# Side-chain replacements in a minibinder against a PfpI-family intracellular protease

The target, an intracellular protease of the PfpI family: MSKRKIALFVEEVYNDLEFWYPYYRMKEAGFEVVVVGTGKQETFKSKFGMPVKPDVVSSAVKTEELAGVIIPGGYAPDKMRIDPAMLKIVQELFNDGKLVASICHAGWVLISAGVVKGKKATGCIMIKDDLVNAGAEYLDQEVVVDGNLITSRVPDDLPAFCQEILKNLA

The starting minibinder, of 72 residues: SEDDADENSTEEDYREIERDFEELMREAKAMGLEKLYEMIYRYKKYARKRSARFLRRQIAILRRYLEELRRR

Predicted starting complex, target first:
């Protein structure tokens, strides 16, 4: 039986827990986690120096094969949001009603993909004004679920974040 | 930043934190979680660059996560 695939974005200076927590949580739940990079580098390092080599470059991703995307925070979203291929993945999954999940600064990627207007969402406090100005209703909660869009704020929210993701994918 | 090492983090704090990371590393190894083991090792290696408060939060998250995995 082939496993359902979840994309997990990566870029330079990604948040360790926001990447590795969902990585293992989804694998434990029986998903294949496909690590997607921008192609700007062969290997990306976390804030704590943990290297990751992506499984695939964003431009080579076929979204019809994915059940959703999880976007970790850190500094990485600043570089993800300027990659047209990553934005296309988010847009296609969102429009198909598939899971789109982001935590912390990853809300910048949602903003650039244009998928937050009229949606309830959250993120780290540093991007609250950005989400509001992009047309989202910002809620200061550990997880906000609006249809297929699931958002959280900080690493402390990871258990609730992944619980709602798994509920969505059930 | 608020997560960076500060005057309020003592040597005793860091020693306790390092022991906690060592315990988490043993648990990850026993469960065969190679990538998680390496991540925790790096947290321990660079611990003194962060405040004790930040590190204790990460430890709490990791403990909860490993406990969830053990029960499955």
């Amino acid at each position: 039986m082939s496993k359902r695939k979840i994309a997990l974005f990566v870029e330079e200076v990604y948040n360790d827990l926001e990447f590795w927590y969902p990585y293992y949580r989804m694998k434990e739940a029986g998903f294949e986690v496909v690590v997607v990079g921008t192609g700007k580098q062969e290997t990306f390092k976390s804030k704590f120096g943990m290297p990751v080599k992506p499984d695939v470059v964003s431009s080579a991703v076929k979204t019809e094969e994915l059940a959703g995307v999880i976007i970790p925070g850190g500094y990485a979203p600043d570089k993800m949001r300027i990659d047209p291929a990553m934005l296309k993945i988010v847009q296609e999954l969102f429009n198909d009603g598939k899971l789109v999940a982001s935590i912390c600064h990853a809300g910048w990627v949602l903003i650039s993909a244009g998928v937050v207007k009229g949606k309830k969402a959250t993120g780290c406090i540093m991007i609250k004004d950005d989400l509001v100005n992009a047309g989202a209703e910002y809620l200061d909660q550990e997880v906000v679920v609006d249809g297929n869009l699931i958002t959280s704020r900080v690493p402390d929210d990871l258990p609730a974040f992944c619980q709602e993701i798994l509920k969505n994918l059930a | 930043s608020e997560d960076d090492a500060d005057e309020n983090s003592t040597e005793e704090d860091y020693r306790e934190i390092e022991r906690d990371f060592e315990e988490l590393m043993r648990e990850a190894k026993a469960m065969g979680l190679e990538k998680l083991y390496e991540m925790i090792y790096r947290y321990k290696k660079y611990a003194r660059k962060r405040s004790a408060r930040f590190l204790r939060r990460q430890i709490a998250i990791l403990r909860r996560y490993l406990e969830e995995l053990r029960r499955r």

The site on the target combined helical residues (D16, L17, W20, Y21, Y23, Y24, R25, E28, P155, D156, L158 and P159) with a loop (K47, F48) and the strand following it (G49, M50, P51). All structures and binding effects were computed rather than measured, and may be mistaken.

Each variant was made from, and compared with, the best design so far, called the reference. The first reference was the starting design, which could not be placed reliably on the target.

## 1. L33->Y, R42->W and Y43->M

The predicted interaction of the variant carrying L33->Y, R42->W and Y43->M gained strength over the reference. A defined complex emerged, in which W42 of binder helix 2 lay against target G49, M50 and P51, and neighbouring M43 met target F48. Y33, in a binder loop, only grazed target Y24. An aromatic ring plausibly suited the nonpolar strand better than arginine, although the individual contributions were not separated. All three replacements were carried forward.

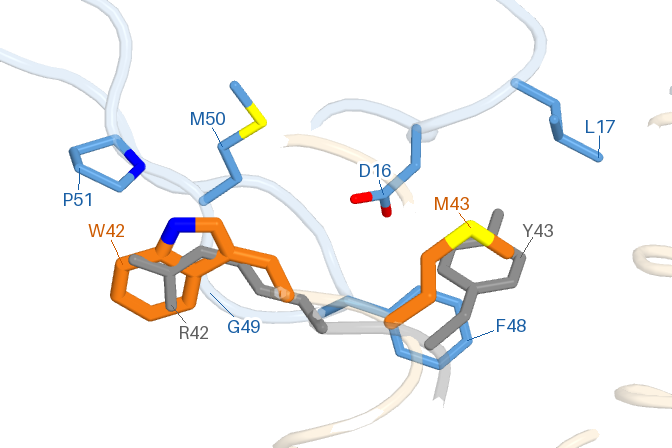
R42->W and Y43->M near target D16, L17 and F48 to P51, with old side chains gray, new ones orange and target residues blue. Dashes in these pictures mark polar contacts in a single prediction; the text follows the consensus of the predictions, so the two can differ.

## 2. R64->M

Relative to the reference, R64->M was predicted to bind about the same. In binder helix 3, arginine had only skimmed target D156 and P159, whereas methionine settled against P159. Elsewhere, binder M43 reached target L17, and binder Y65 lost a hydrogen bond to the backbone of target R25. These changes may have cancelled out, and R64 was retained.

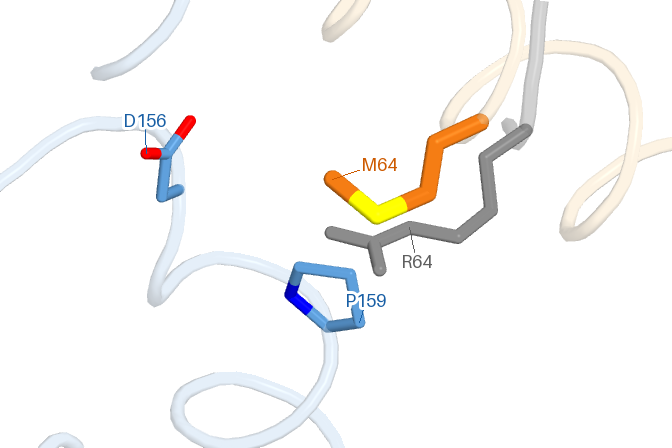
R64->M beside target D156 and P159.

## 3. Y46->L

For Y46->L, the computed verdict was worse binding. The tyrosine, in binder helix 2, had rested against target F48; with leucine, the binder no longer had a reliable placement. The smaller, branched side chain may have been a poor substitute for contact between two aromatic rings. Y46 was kept.

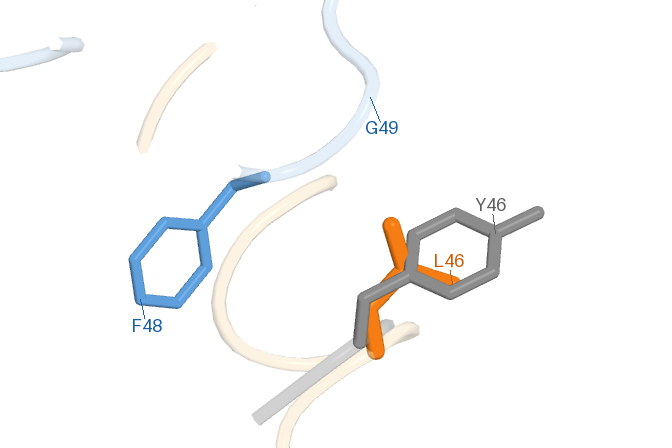
Y46->L beside target F48 and G49.

## 4. W42->Y

In terms of predicted binding, W42->Y was an improvement over the reference. Tyrosine covered the same target residues as tryptophan: G49, M50 and P51. Elsewhere, binder M43 reached target L17, binder R64 formed a salt bridge with target D156, and binder Y65 exchanged a hydrogen bond to the target backbone at R25 for one at W20. The smaller ring may have let both helices seat more favorably. Y42 was carried forward.

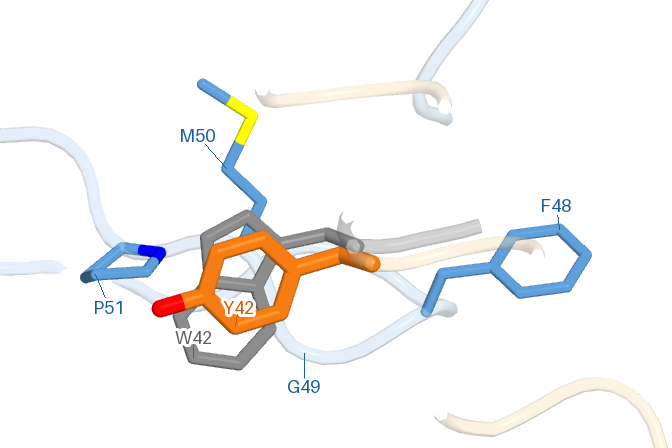
W42->Y beside target F48, G49, M50 and P51.

## 5. E38->I

The modelled interaction of the E38->I variant lost much strength against the reference. Both side chains, in binder helix 2, touched target M50, but the salt bridge from binder R64 to target D156 disappeared. The local contacts did not explain so large a loss, though a β-branched residue may have fitted this helical position poorly. E38 remained.

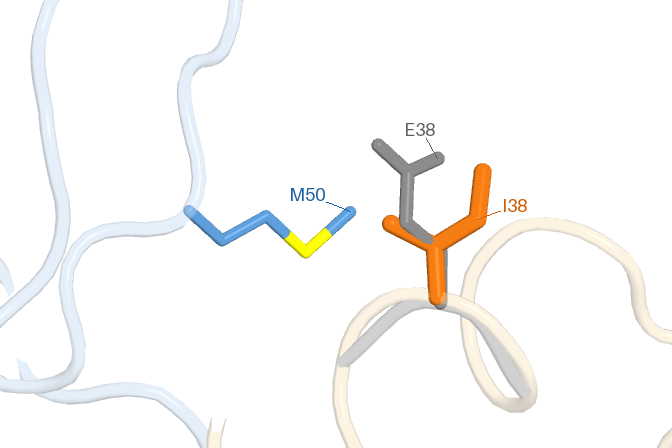
E38->I beside target M50.

## 6. R57->N

Relative to the reference, R57->N was expected to bind worse. Either residue, in binder helix 3, made only marginal contact with target D156. However, binder M43 left target L17, and binder Y65 lost its hydrogen bonds to the backbone of target W20 and Y21. Arginine may have offered longer-range attraction to the aspartate, or supported the helix better than asparagine. It was retained.

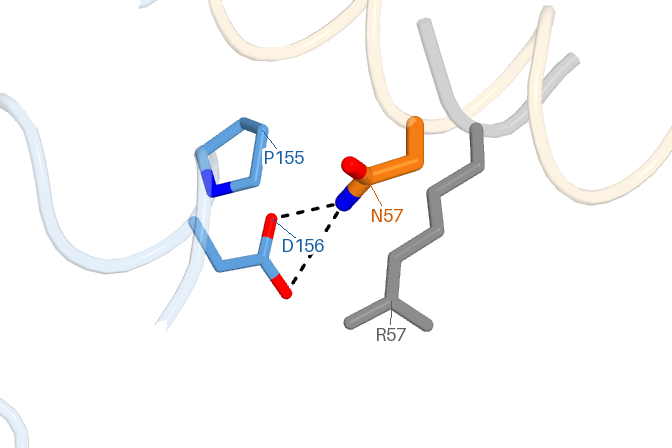
R57->N beside target P155 and D156.

## 7. K35->W, E38->F and R50->Q

For K35->W, E38->F and R50->Q together, the prediction was far worse binding. Binder K35 had lain against target W20 and Y24, its backbone hydrogen-bonded to Y24. In the variant the binder shifted, placing W35 on target L17 and P159, and F38 on target R25 instead of M50. Q50 kept neither the arginine's hydrogen bond to the target K47 backbone nor its contact with F48, and binder Y33 and L36 left target Y24. The bulky rings may have been incompatible with the original seating, but no single replacement could be blamed. None was kept.

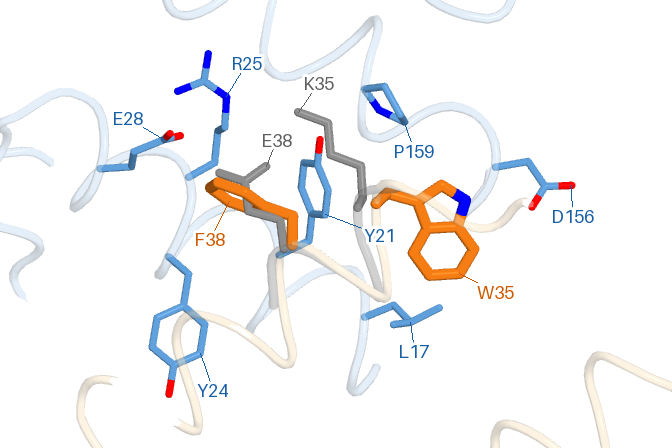
K35->W and E38->F near target L17, Y24, R25 and P159, with the old binder superimposed on the new pose.

## 8. M39->F, M43->E and Q58->D

In predicted binding, the combination of M39->F, M43->E and Q58->D was a large step backward from the reference. All three original residues had touched target L17, with M39 also meeting target D16, W20 and M50, and M43 meeting D16 and F48. The variant could not be positioned with confidence. Crowding by phenylalanine and new negative charges near a largely nonpolar patch containing D16 were both possible causes. The reference stood.

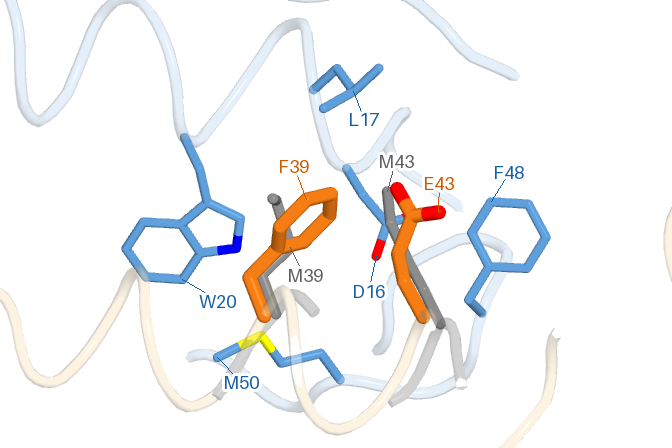
M39->F and M43->E among target D16, L17, W20, F48 and M50.

## 9. Y33->K

The computed interaction of the Y33->K variant lost strength against the reference. The loop tyrosine had contacted target Y24 and E28; lysine kept only Y24, despite a charge complementary to E28. Binder R64 also lost its salt bridge, and binder Y65 its hydrogen bonds to the target backbone. A charged group may have been less suitable beside the Y24 ring. Y33 was kept.

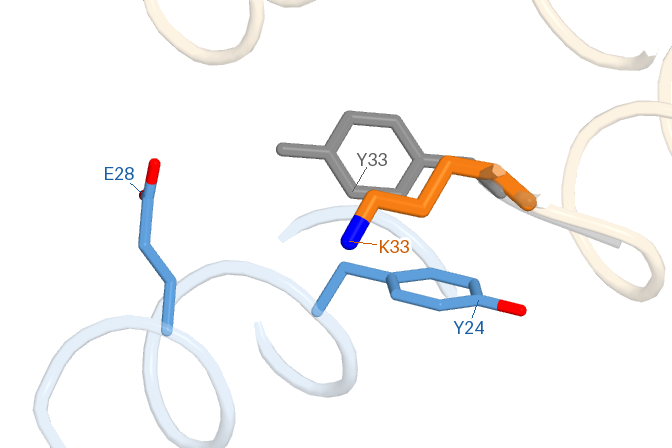
Y33->K beside target Y24 and E28.

## 10. R72->K

Relative to the reference, R72->K was predicted to bind about equally well. The binder's terminal arginine had touched target R25, bringing two positive charges together, while lysine made no persistent target contact. Relief of repulsion may have offset the lost contact, or the chain end may simply have mattered little. R72 stayed.

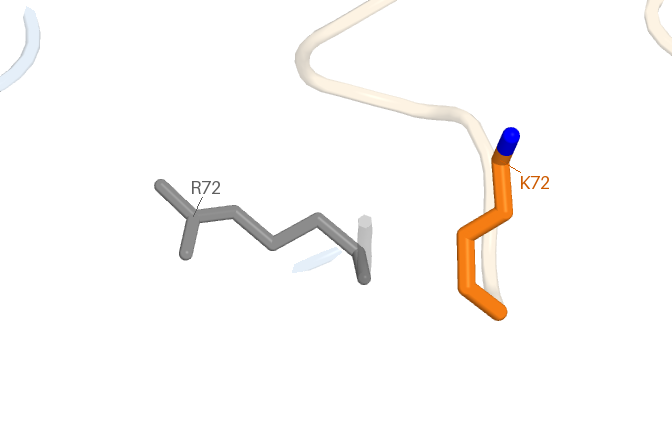
R72->K with the old binder superimposed on the new pose and no target residue near enough to be drawn.

## 11. Y65->L

For Y65->L, the computed verdict was far better binding. In binder helix 3, tyrosine had leaned on target Y21 and hydrogen-bonded to the backbone of W20 and Y21. Leucine instead nestled among target L17, Y21, L158 and P159. Binder R64 gained contact with target P159, and binder E68 with Y21 and P159, although binder L62 left target L17. A compact aliphatic side chain apparently fitted this hydrophobic cluster well enough to outweigh the lost hydrogen bonds. L65 was carried forward.

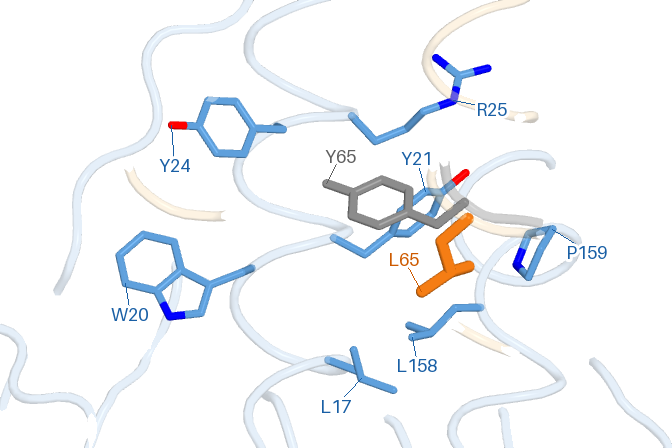
Y65->L among target L17, W20, Y21, L158 and P159.

## 12. E38->M

In terms of predicted binding, E38->M was neither a gain nor a loss relative to the reference. Methionine touched target M50 as glutamate had, so the negative charge seemed dispensable. Considered with the earlier isoleucine variant, this suggested a preference for a flexible side chain without branching near the backbone. E38 was retained.

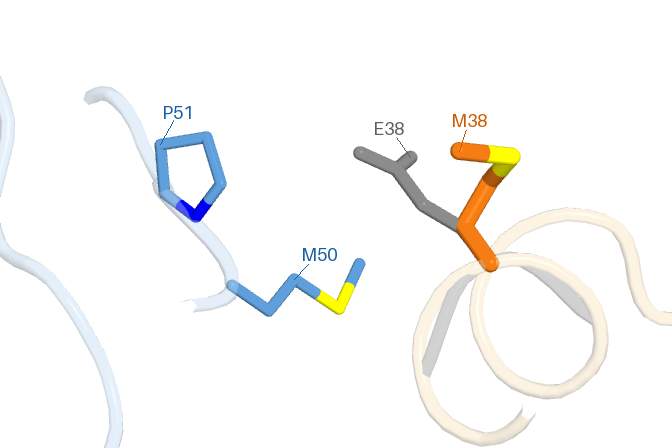
E38->M beside target M50 and P51.

## 13. R50->K

The modelled interaction of the R50->K variant roughly kept the strength of the reference. In this binder loop, lysine preserved the contact with target F48 but not the hydrogen bond to the K47 backbone. Among other adjustments, binder Y42 and Y46 gained contact with target F48. The hydrogen bond was apparently either minor or compensated. The reference was unchanged.

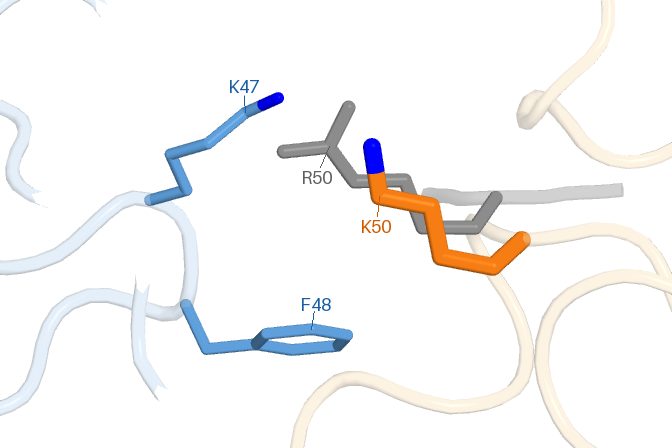
R50->K beside target K47 and F48.

## 14. I61->Y

Relative to the reference, I61->Y was predicted to bind far worse. Both residues, in binder helix 3, contacted target L17, P155 and D156, so the contacts alone offered no explanation. The larger ring and its polar hydroxyl may have fitted badly in a space suited to isoleucine. I61 was kept.

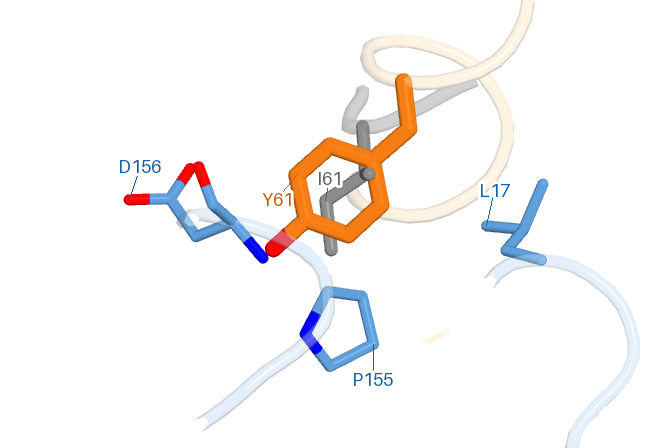
I61->Y beside target L17, P155 and D156.

## 15. Y33->L

For Y33->L, the prediction was no appreciable difference in binding. Leucine, the starting residue, maintained contact with target Y24 but gave up the tyrosine's contact and hydrogen bond with target E28. A backbone hydrogen bond to Y24 passed from binder E34 to L36. Since lysine had fared worse, nonpolar contact with Y24 seemed more important than reaching E28. Y33 remained.

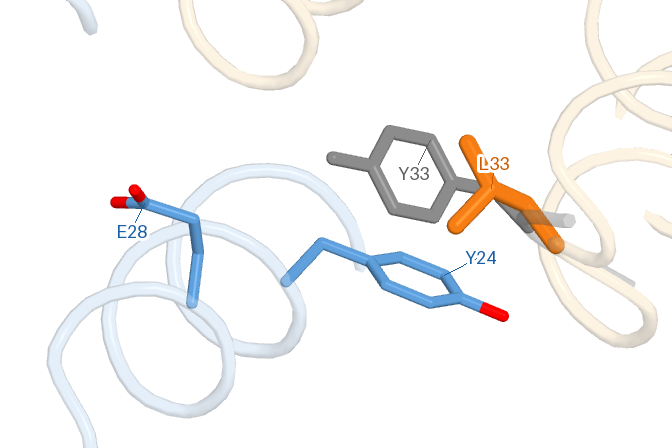
Y33->L beside target Y24 and E28.

## 16. M39->K

In computed binding, M39->K was a large step backward from the reference. Methionine, in binder helix 2, had sat among target D16, L17, W20 and M50, and with lysine no dependable complex was obtained. The cost of burying a charge there probably exceeded any attraction to D16. M39 was retained.

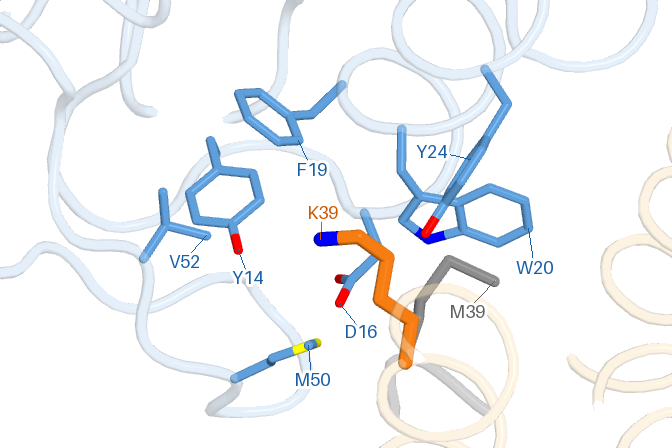
M39->K among target Y14, D16, F19, W20, Y24, M50 and V52.

## 17. E34->S, M43->L and L69->F

The predicted interaction of the variant carrying E34->S, M43->L and L69->F lost strength against the reference. Binder S34 preserved the backbone hydrogen bond to target Y24, and L43 still met target F48. In helix 3, F69 added target E28 to the leucine's contacts with Y21, Y24 and R25. Although other contacts also formed, binder M39, L55 and L65 parted from target M50, F48 and L17, respectively. This redistribution may have loosened the fit, but could not be traced to one replacement. None was adopted.

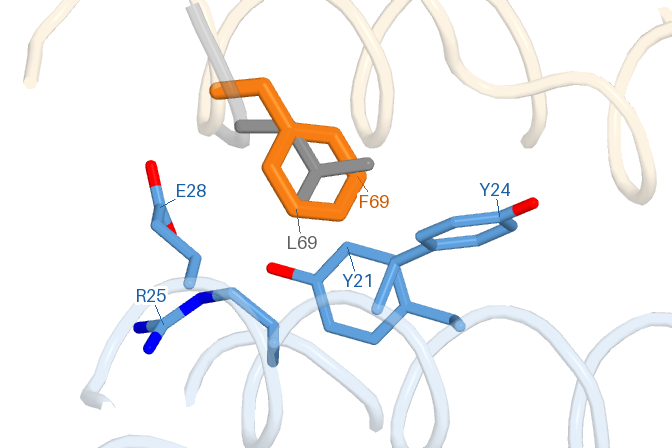
L69->F beside target Y21, Y24, R25 and E28.

## 18. Y33->L, M43->E and Y46->K

Relative to the reference, the variant combining Y33->L, M43->E and Y46->K was expected to bind worse. The binder shifted: E43 met target P51 where methionine had met F48, and K46, replacing a tyrosine that only brushed F48, approached the like charge of target K45. Binder L33 kept target Y24 but lost E28. Because Y33->L alone had been about neutral, the new charges were the likelier cause, singly or together. The reference stood.

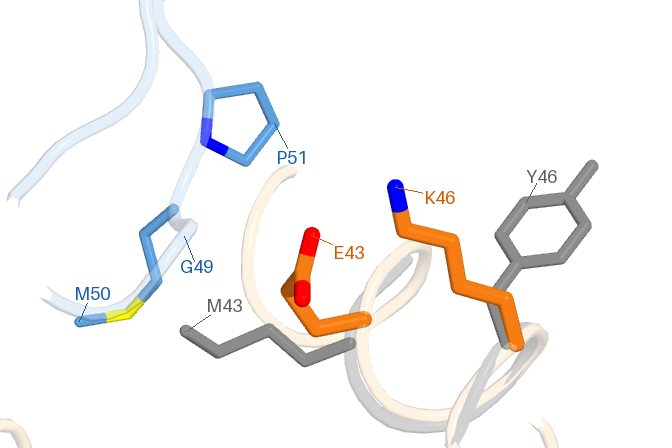
M43->E and Y46->K near target G49, M50 and P51, with the old binder superimposed on the new pose.

## The final design and the target's preferences

The best design was variant 11, which carried L33->Y, R42->Y, Y43->M and Y65->L relative to the start. It had a confidently modelled interface and was predicted to bind far better than the starting design.

Its sequence: SEDDADENSTEEDYREIERDFEELMREAKAMGYEKLYEMIYYMKKYARKRSARFLRRQIAILRRLLEELRRR

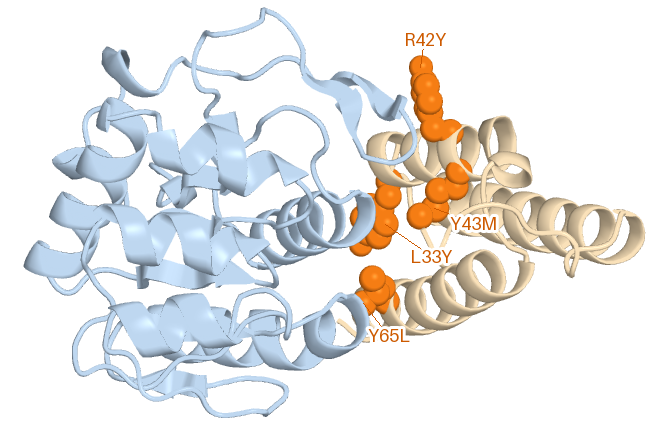
The final complex, with the target pale blue, the binder pale orange and side chains differing from the start as orange spheres.

The predictions favored a largely hydrophobic face built from two binder helices. In helix 3, they preferred compact aliphatic residues to tyrosine at I61, against target L17, P155 and D156, and at L65, among target L17, Y21, L158 and P159. Binder L69 extended this face to target Y24 and R25.

In helix 2, they favored uncharged M39 beside target L17 and W20, tyrosine at position 42 over the target strand, and flexible glutamate or methionine at position 38. Nonpolar M43 met target F48, and tyrosine was preferred to leucine at binder position 46. At the binder's margins, arginine fared better than asparagine at position 57, position 33 accepted tyrosine or leucine, position 64 arginine or methionine, and positions 50 and 72 arginine or lysine.

The predictions disfavored lysine at binder positions 33 and 39 and isoleucine at 38. Less certainly, since they appeared only in combinations, they disfavored aromatic rings at 35, 38, 39 and 69 and new charges at 43, 46 and 58. Overall, they appeared to reward nonpolar side chains of the appropriate size and shape more than added bulk or individual hydrogen bonds.